The target is a DUF4143 domain-containing protein from Gammaproteobacteria, or possibly one domain of it: MSISRQTVDQYLYEFDQSYQVTYVNYSRANELTDAQLLLTLERGCERKTFAFSQPHFSDVDKNLIASHGLYIAAIKSSPLAPNRVEVGDIEGGFSYFSAKNVKNITPTA

The starting binder is a nanobody: QVQLQESGGGLVQAGGSLRLSCAASGSIDPLNPMGWYRQAPGKEREFVAGIFMFGITFYADSVKGRFTISRDNAKNTVYLQMNSLKPEDTAVYYCAVSNRLWFSSRGRLNGEYDYWGQGTQVTVSS

Here is the predicted structure of the unmutated complex.
């Protein structure tokens, strides 16, 4: 059995190619805080910002900005791969990164 | 805890090409943003090019189409390919690495670089 989309527990968000990634911020861990990655996606007036804790990157050179759609999914973890969240390319079926968790931190007003 | 060493500078005729390299050692990984700045005599240091995670790149308007930044993550090395060089490109070129840059679609890489190299001289003769 190969590990692929079938390891996904639940798709939390799916963003088709009408969305654009407009903001990326990575902060390394320090003594007080875990590493964090912020992503903002926009379509017209719609805007969502997500914070991913302890991200692990599959290939930092894959161009997430030029993706043909993104998903954020809950995945099953294991002792060797403890992260429970994955962000991947909808059409390509590959992962950009995984993370320990994700929070929607979009400002409401 | 990061050391940066630039190489590849030198003297070149206008219209020529050079490739700068910046090897990084110490506590860094492929996620650290890296960039190139330059400073000509009597002028302020200016941004040239930057590379960020996920293949995101930025260029100063004065070098777009002529310069290309790239990265070899296995060697922790960033490159600046400089084509169609002009006398105005004459400067000391500095490599820089940051723990805390961010990308905005409306802007360039933002924030401050934490580590800088010693610089390498590029001289373009007419």
């Amino acid at each position: 059995m190969s590990i692929s989309r079938q390891t996904v527990d639940q798709y939390l968000y799916e963003f088709d190619q009408s969305y654009q990634v407009t903001y990326v911020n990575y902060s390394r861990a320090n003594e007080l805080t875990d590493a964090q990655l912020l992503l903002t996606l926009e379509r017209g007036c719609e805007r969502k910002t997500f914070a991913f804790s302890q991200p692990h990157f599959s290939d930092v050179d894959k161009n997430l900005i030029a993706s043909h759609g993104l998903y954020i999914a809950a995945i099953k973890s294991s002792p060797l791969a403890p992260n429970r969240v994955e962000v991947g390319d909808i059409e390509g079926g590959f992962s950009y990164f995984s993370a320990k968790n994700v929070k929607n931190i979009t400002p409401t007003a | 805890q990061v050391q940066l060493q630039e190489s590849g500078g030198g003297l070149v005729q206008a219209g020529g090409s050079l490739r700068l390299s910046c090897a990084a050692s110490g506590s860094i990984d492929p996620l650290n943003p890296m960039g190139w700045y330059r400073q000509a005599p009597g002028k302020e240091r200016e941004f040239v090019a930057g590379i960020f995670m996920f293949g995101i790149t930025f260029y100063a308007d004065s070098v777009k189409g002529r310069f290309t930044i790239s990265r070899d993550n296995a060697k922790n090395t960033v490159y600046l390919q400089m084509n169609s060089l002009k006398p105005e490109d004459t400067a000391v070129y500095y490599c820089a690495v940051s723990n805390r840059l961010w990308f905005s679609s409306r802007g360039r890489l933002n924030g401050e670089y934490d580590y800088w190299g010693q610089g390498t001289q590029v001289t373009v003769s007419s």

The site comprises the target's strand residues Val21 to Tyr26, Leu37, Tyr96 and Phe97, and its loop residues Arg28, Phe57 and Lys62 to Ile65. Numbering is sequential along each chain, and all replacements are in the binder. Structures and effects alike come from computation, not experiment. Each candidate is built from the best design so far and compared with it.

## Candidate 1

Problem: What do p.Gly55Arg in CDR2 and p.Leu101Met in CDR3 do together?

Solution: Predicted affinity decreases, and the candidate has no reliable pose. Gly55 originally skims target Val60 to Asn63, while Leu101 brushes target Tyr26. Arginine may crowd that loop, but either replacement could be responsible.

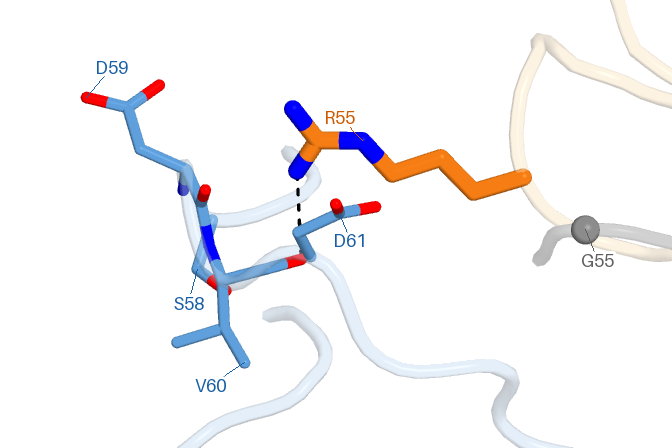
Binder p.Gly55Arg beside target Ser58 to Asp61, with the old side chain gray, the new one orange and target residues blue. These views use one predicted model apiece and draw its polar contacts as dashes; the text goes by what most predictions agree on, which may be fewer bonds.

## Candidate 2

Problem: How does the binder fare with p.Met53Ile in CDR2 and p.Asn99Thr in CDR3?

Solution: The pair is predicted to impair binding, leaving the pose uncertain. Met53 lies against target Val24, Tyr26 and Phe57, whereas Asn99 has no lasting target contact. These contacts cannot tell us which replacement matters.

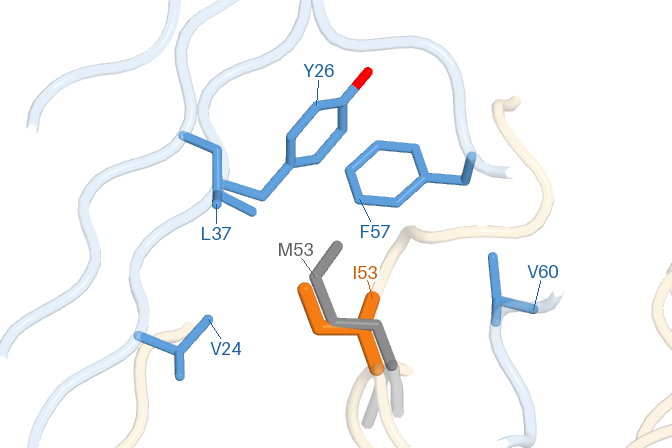
Binder p.Met53Ile near target Val24, Tyr26 and Phe57.

## Candidate 3

Problem: What follows from p.Ile56Leu in CDR2 with p.Trp102Arg in CDR3?

Solution: Predicted affinity is essentially unchanged. Leu56 keeps isoleucine's contact with target Ile65 and adds Leu64. Arg102 keeps tryptophan's contact with target Asn25 but loses Tyr23, and binder Met53 leaves target Val24 and Tyr26. Gains and losses may cancel, and the starting design stays.

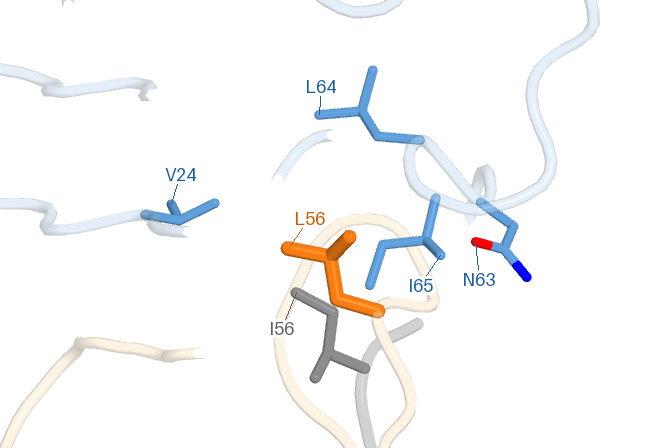
Binder p.Ile56Leu near target Leu64 and Ile65.

## Candidate 4

Problem: What is the effect of p.Pro30Ser in CDR1?

Solution: Predicted affinity rises, and Ser30 is carried forward. Both proline and serine only graze target Val60, and binder Phe103 loses contact with target Tyr23, so contacts do not explain the gain. Removing proline's rigid ring may let CDR1 settle more comfortably.

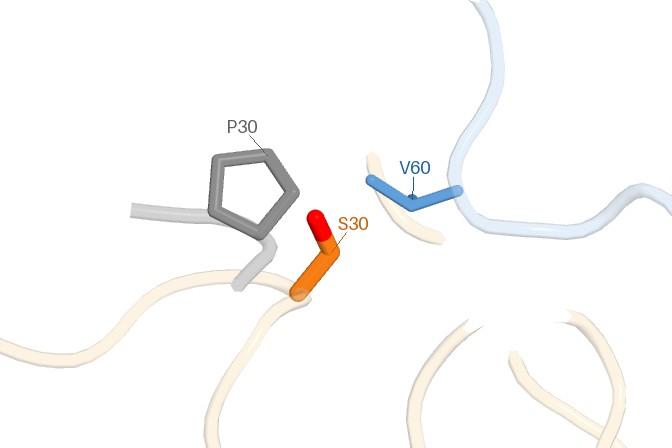
Binder p.Pro30Ser beside target Val60.

## Candidate 5

Problem: Where does combining p.Pro33Gly in CDR1 with p.Leu101Phe in CDR3 lead?

Solution: The combination is predicted to weaken binding. Neither residue at position 33 steadily touches the target. Phe101 retains leucine's backbone hydrogen bond to target Tyr26 but trades packing on Tyr26 and Arg28 for Val24, which binder Phe54 stops touching. Either the bulkier ring or a looser CDR1 could be the cause.

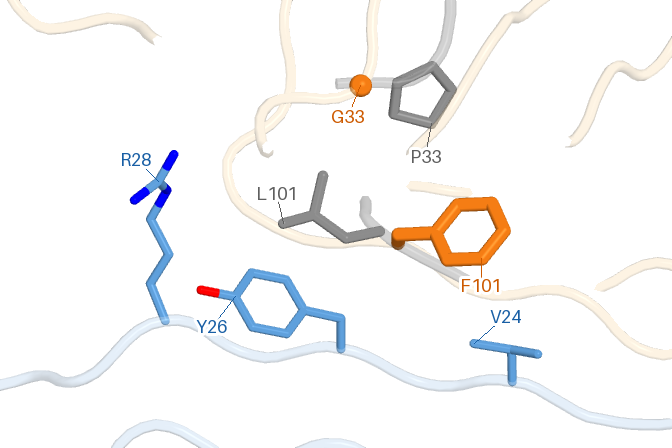
Binder p.Leu101Phe and p.Pro33Gly, with target Val24, Tyr26 and Arg28.

## Candidate 6

Problem: What happens with p.Phe54Lys in CDR2?

Solution: Predicted affinity falls sharply, and no dependable pose emerges. Phe54 nestles among target Val24, Phe57, Leu64, Tyr96 and Phe97, with backbone hydrogen bonds to Val60 and Leu64. Burying lysine's charge in this hydrophobic pocket is probably costly.

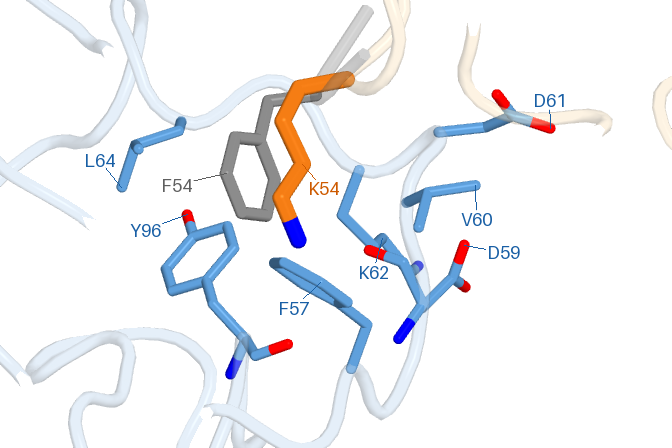
Binder p.Phe54Lys, overlaid on the earlier design's pose, near target Phe57, Leu64 and Tyr96.

## Candidate 7

Problem: How do p.Gly55Tyr in CDR2 and p.Phe103His in CDR3 affect the complex?

Solution: They are expected to hurt binding severely, and the binder cannot be placed with confidence. Phe103 rests on target Thr22, Val24 and Ile65, a largely nonpolar patch that may suit histidine poorly. Tyrosine might also crowd the target loop beside Gly55. The two effects cannot be separated.

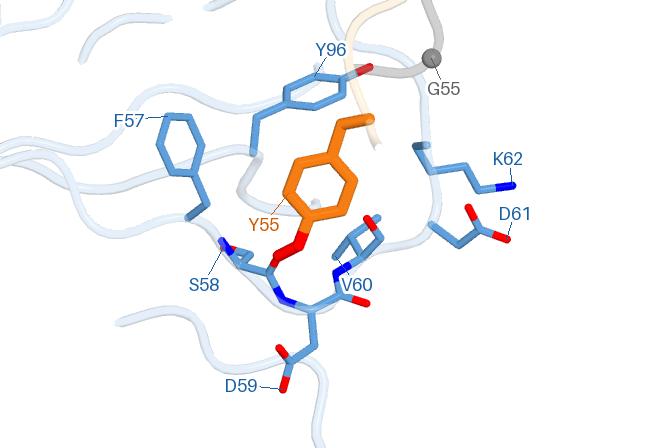
Binder p.Gly55Tyr beside target Phe57 to Lys62 and Tyr96.

## Candidate 8

Problem: What comes of p.Met53Ile in CDR2 alongside p.Arg100Glu in CDR3?

Solution: The pair is predicted to improve binding, and both are carried forward. Ile53 touches target Phe57 as methionine does, and neither residue at position 100 makes steady contact. Elsewhere, binder Ile56 gains target Val24 and binder Trp102 gains target Tyr23, suggesting a closer fit. Neither replacement can take sole credit. Ile53 also appears in candidate 2, so its context seems to matter.

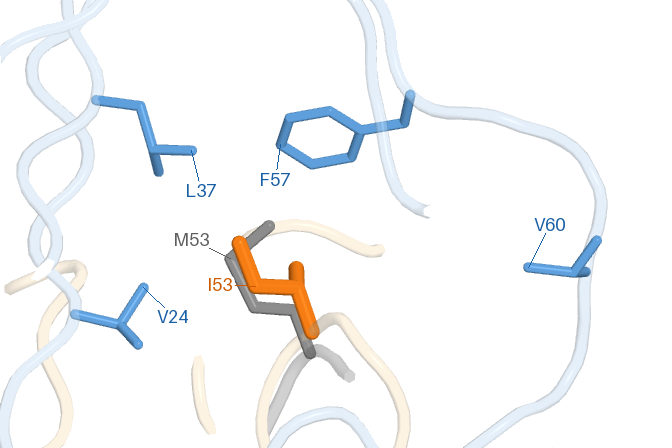
Binder p.Met53Ile near target Val24, Leu37, Phe57 and Val60.

## Candidate 9

Problem: What does p.Phe103Leu do in CDR3?

Solution: Predicted affinity decreases steeply, with no trustworthy pose. Phe103 covers target Val24 and Ile65 while its backbone hydrogen-bonds to Val24. Leucine is hydrophobic too, so the patch seems to need phenylalanine's broad, flat ring.

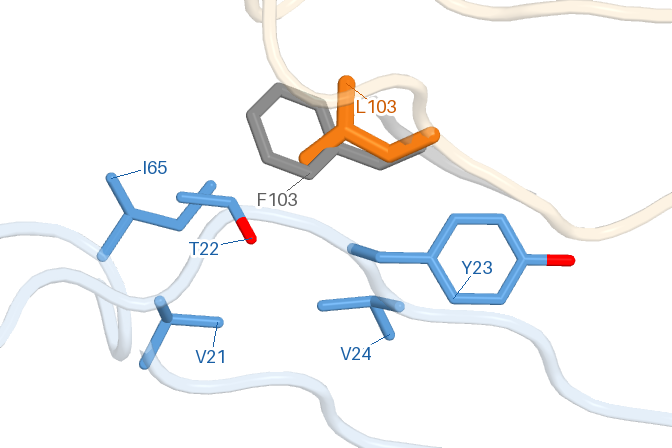
Binder p.Phe103Leu near target Val21 to Val24 and Ile65.

## Candidate 10

Problem: And what about p.Phe103Ile with p.Tyr113Phe, both in CDR3?

Solution: This candidate is predicted to weaken binding greatly, and its pose is unresolved. Tyr113 has no regular target contact. Losing the Phe103 ring from target Val24 and Ile65 is the likelier cause, given leucine's result, though p.Tyr113Phe may contribute.

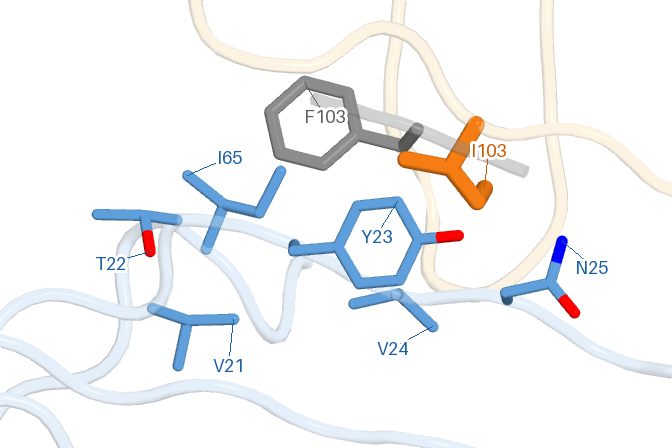
Binder p.Phe103Ile near target Val21 to Asn25 and Ile65.

## Candidate 11

Problem: How does p.Asn32Ala in CDR1 play out?

Solution: It is predicted to impair binding heavily. Asn32 hydrogen-bonds to target Arg28, which alanine's methyl group cannot do. Binder Leu31 also loses target Phe57, and binder Phe54 loses target Val24 and Leu37. New contacts from binder Ile53 and Ile56 to target Tyr26 and Leu64, respectively, do not compensate. The hydrogen bond may therefore position the neighbouring loops.

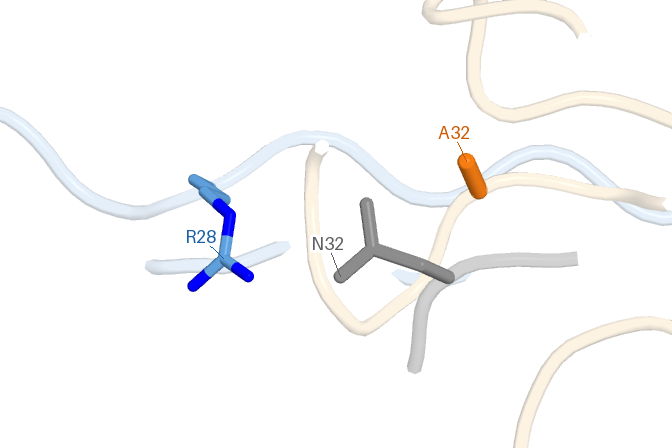
Binder p.Asn32Ala beside target Arg28.

## Candidate 12

Problem: What results from p.Phe52Leu in CDR2 plus p.Ser104Ile in CDR3?

Solution: Predicted affinity falls a long way, and the pose becomes unreliable. Phe52 leans on target Val24, while Ser104 lightly touches target Thr22 and Tyr23. Leucine might leave a gap, or isoleucine might crowd the strand; the pair cannot distinguish these possibilities.

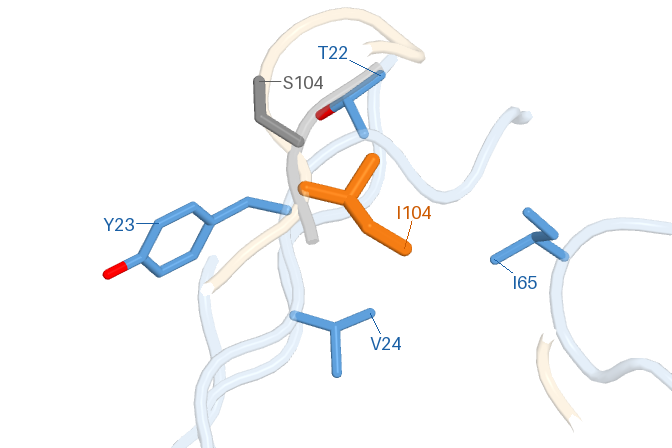
Binder p.Ser104Ile near target Thr22, Tyr23, Val24 and Ile65.

## Candidate 13

Problem: How does the interface respond to p.Phe54Leu in CDR2?

Solution: Predicted affinity increases, and Leu54 is carried forward. It keeps phenylalanine's contacts with target Leu37, Phe57, Leu64 and Phe97 and the backbone bond to Leu64, giving up Val24 and Tyr96. Binder Ile53 gains target Tyr26. Unlike lysine, leucine preserves the pocket's hydrophobic character, and its smaller size may ease the fit.

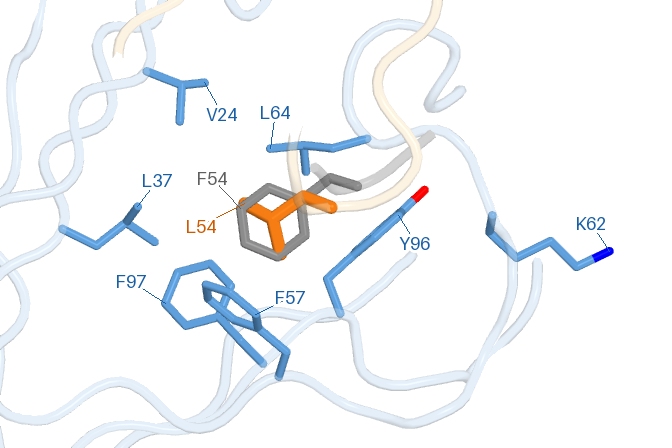
Binder p.Phe54Leu among target Leu37, Phe57, Leu64 and Phe97.

## Candidate 14

Problem: What is the consequence of p.Ser98Pro in CDR3?

Solution: It is expected to hurt binding badly, with no convincing pose. Ser98 has no persistent target contact, so the cause is probably indirect. Proline restricts the backbone and lacks an amide hydrogen, which could distort the base of CDR3.

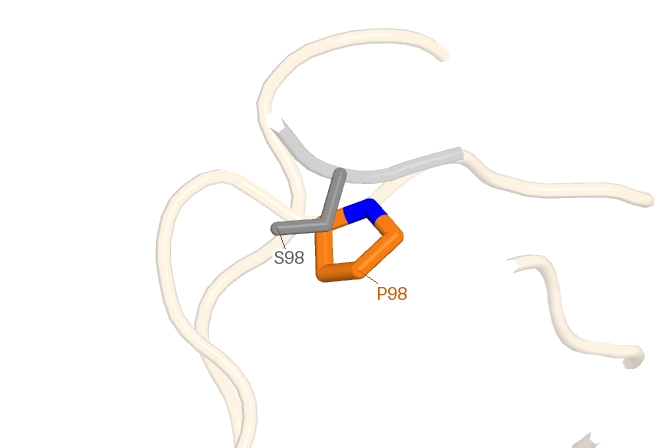
Binder p.Ser98Pro, overlaid on the earlier design's pose, with no target residue close enough to draw.

## Candidate 15

Problem: What does p.Leu101Phe in CDR3 do by itself?

Solution: Predicted affinity decreases markedly. Like leucine, Phe101 touches target Tyr26 and Arg28 and keeps the backbone bond to Tyr26. However, binder Leu31, Ile53 and Leu54 lose target Arg28, Tyr26 and Leu37, respectively. The larger ring seems to disturb packing elsewhere, consistent with candidate 5.

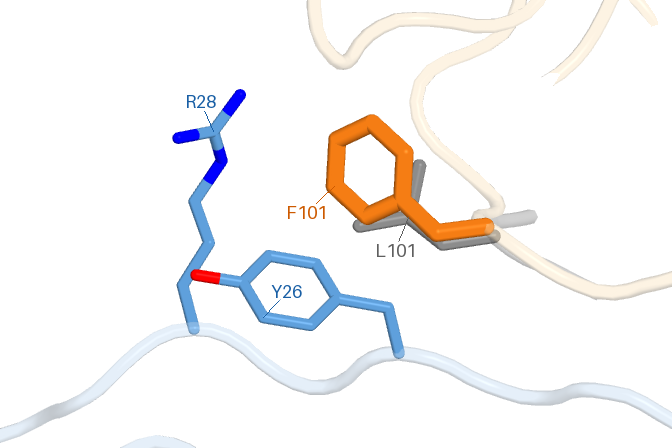
Binder p.Leu101Phe beside target Tyr26 and Arg28.

## Candidate 16

Problem: What happens with p.Ser105Asn in CDR3?

Solution: Predicted affinity holds steady, and Ser105 stays. Both residues rest against target Thr22 and share a backbone hydrogen bond with it, which probably explains why the side chain matters little.

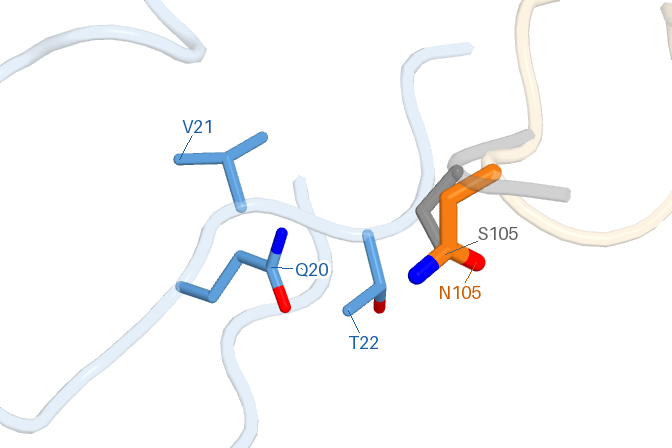
Binder p.Ser105Asn beside target Gln20, Val21 and Thr22.

## The resulting design

The best design overall is candidate 13, carrying p.Pro30Ser, p.Met53Ile, p.Phe54Leu and p.Arg100Glu. Its interface is confidently modelled, and it is predicted to bind far better than the start.

Its sequence is: QVQLQESGGGLVQAGGSLRLSCAASGSIDSLNPMGWYRQAPGKEREFVAGIFILGITFYADSVKGRFTISRDNAKNTVYLQMNSLKPEDTAVYYCAVSNELWFSSRGRLNGEYDYWGQGTQVTVSS

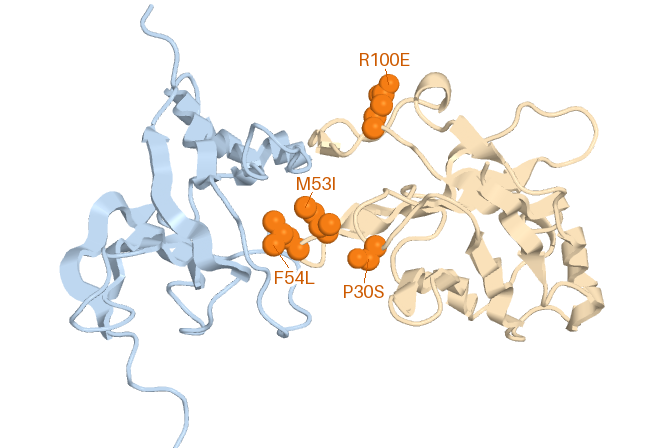
The whole final complex, with the target pale blue, the binder pale orange and side chains that differ from the start as orange spheres.

## What this target wants

The predictions favor hydrophobic side chains of the right shape. Binder position 54 prefers leucine in the pocket of target Leu37, Phe57, Leu64 and Phe97. Position 103 prefers phenylalanine over target Val24 and Ile65, and position 101 leucine against target Tyr26 and Arg28. Binder Leu31, Phe52, Ile53 and Ile56 extend this nonpolar surface.

Polar contacts frame it in the model. Binder Leu101, Phe103 and Ser105 form backbone bonds with target Tyr26, Val24 and Thr22. Target Arg28 hydrogen-bonds to binder Asn32, which is worth keeping, and forms a salt bridge with binder Asp29. Binder Thr57 hydrogen-bonds to target Asn63.

In the binder, the predictions favor serine over proline at position 30 and allow serine or asparagine at 105. They disfavor lysine at 54, alanine at 32, proline at 98, phenylalanine at 101 and aliphatic replacements at 103. Bulky residues at 55 and 104 also look risky, though they appear only alongside other replacements.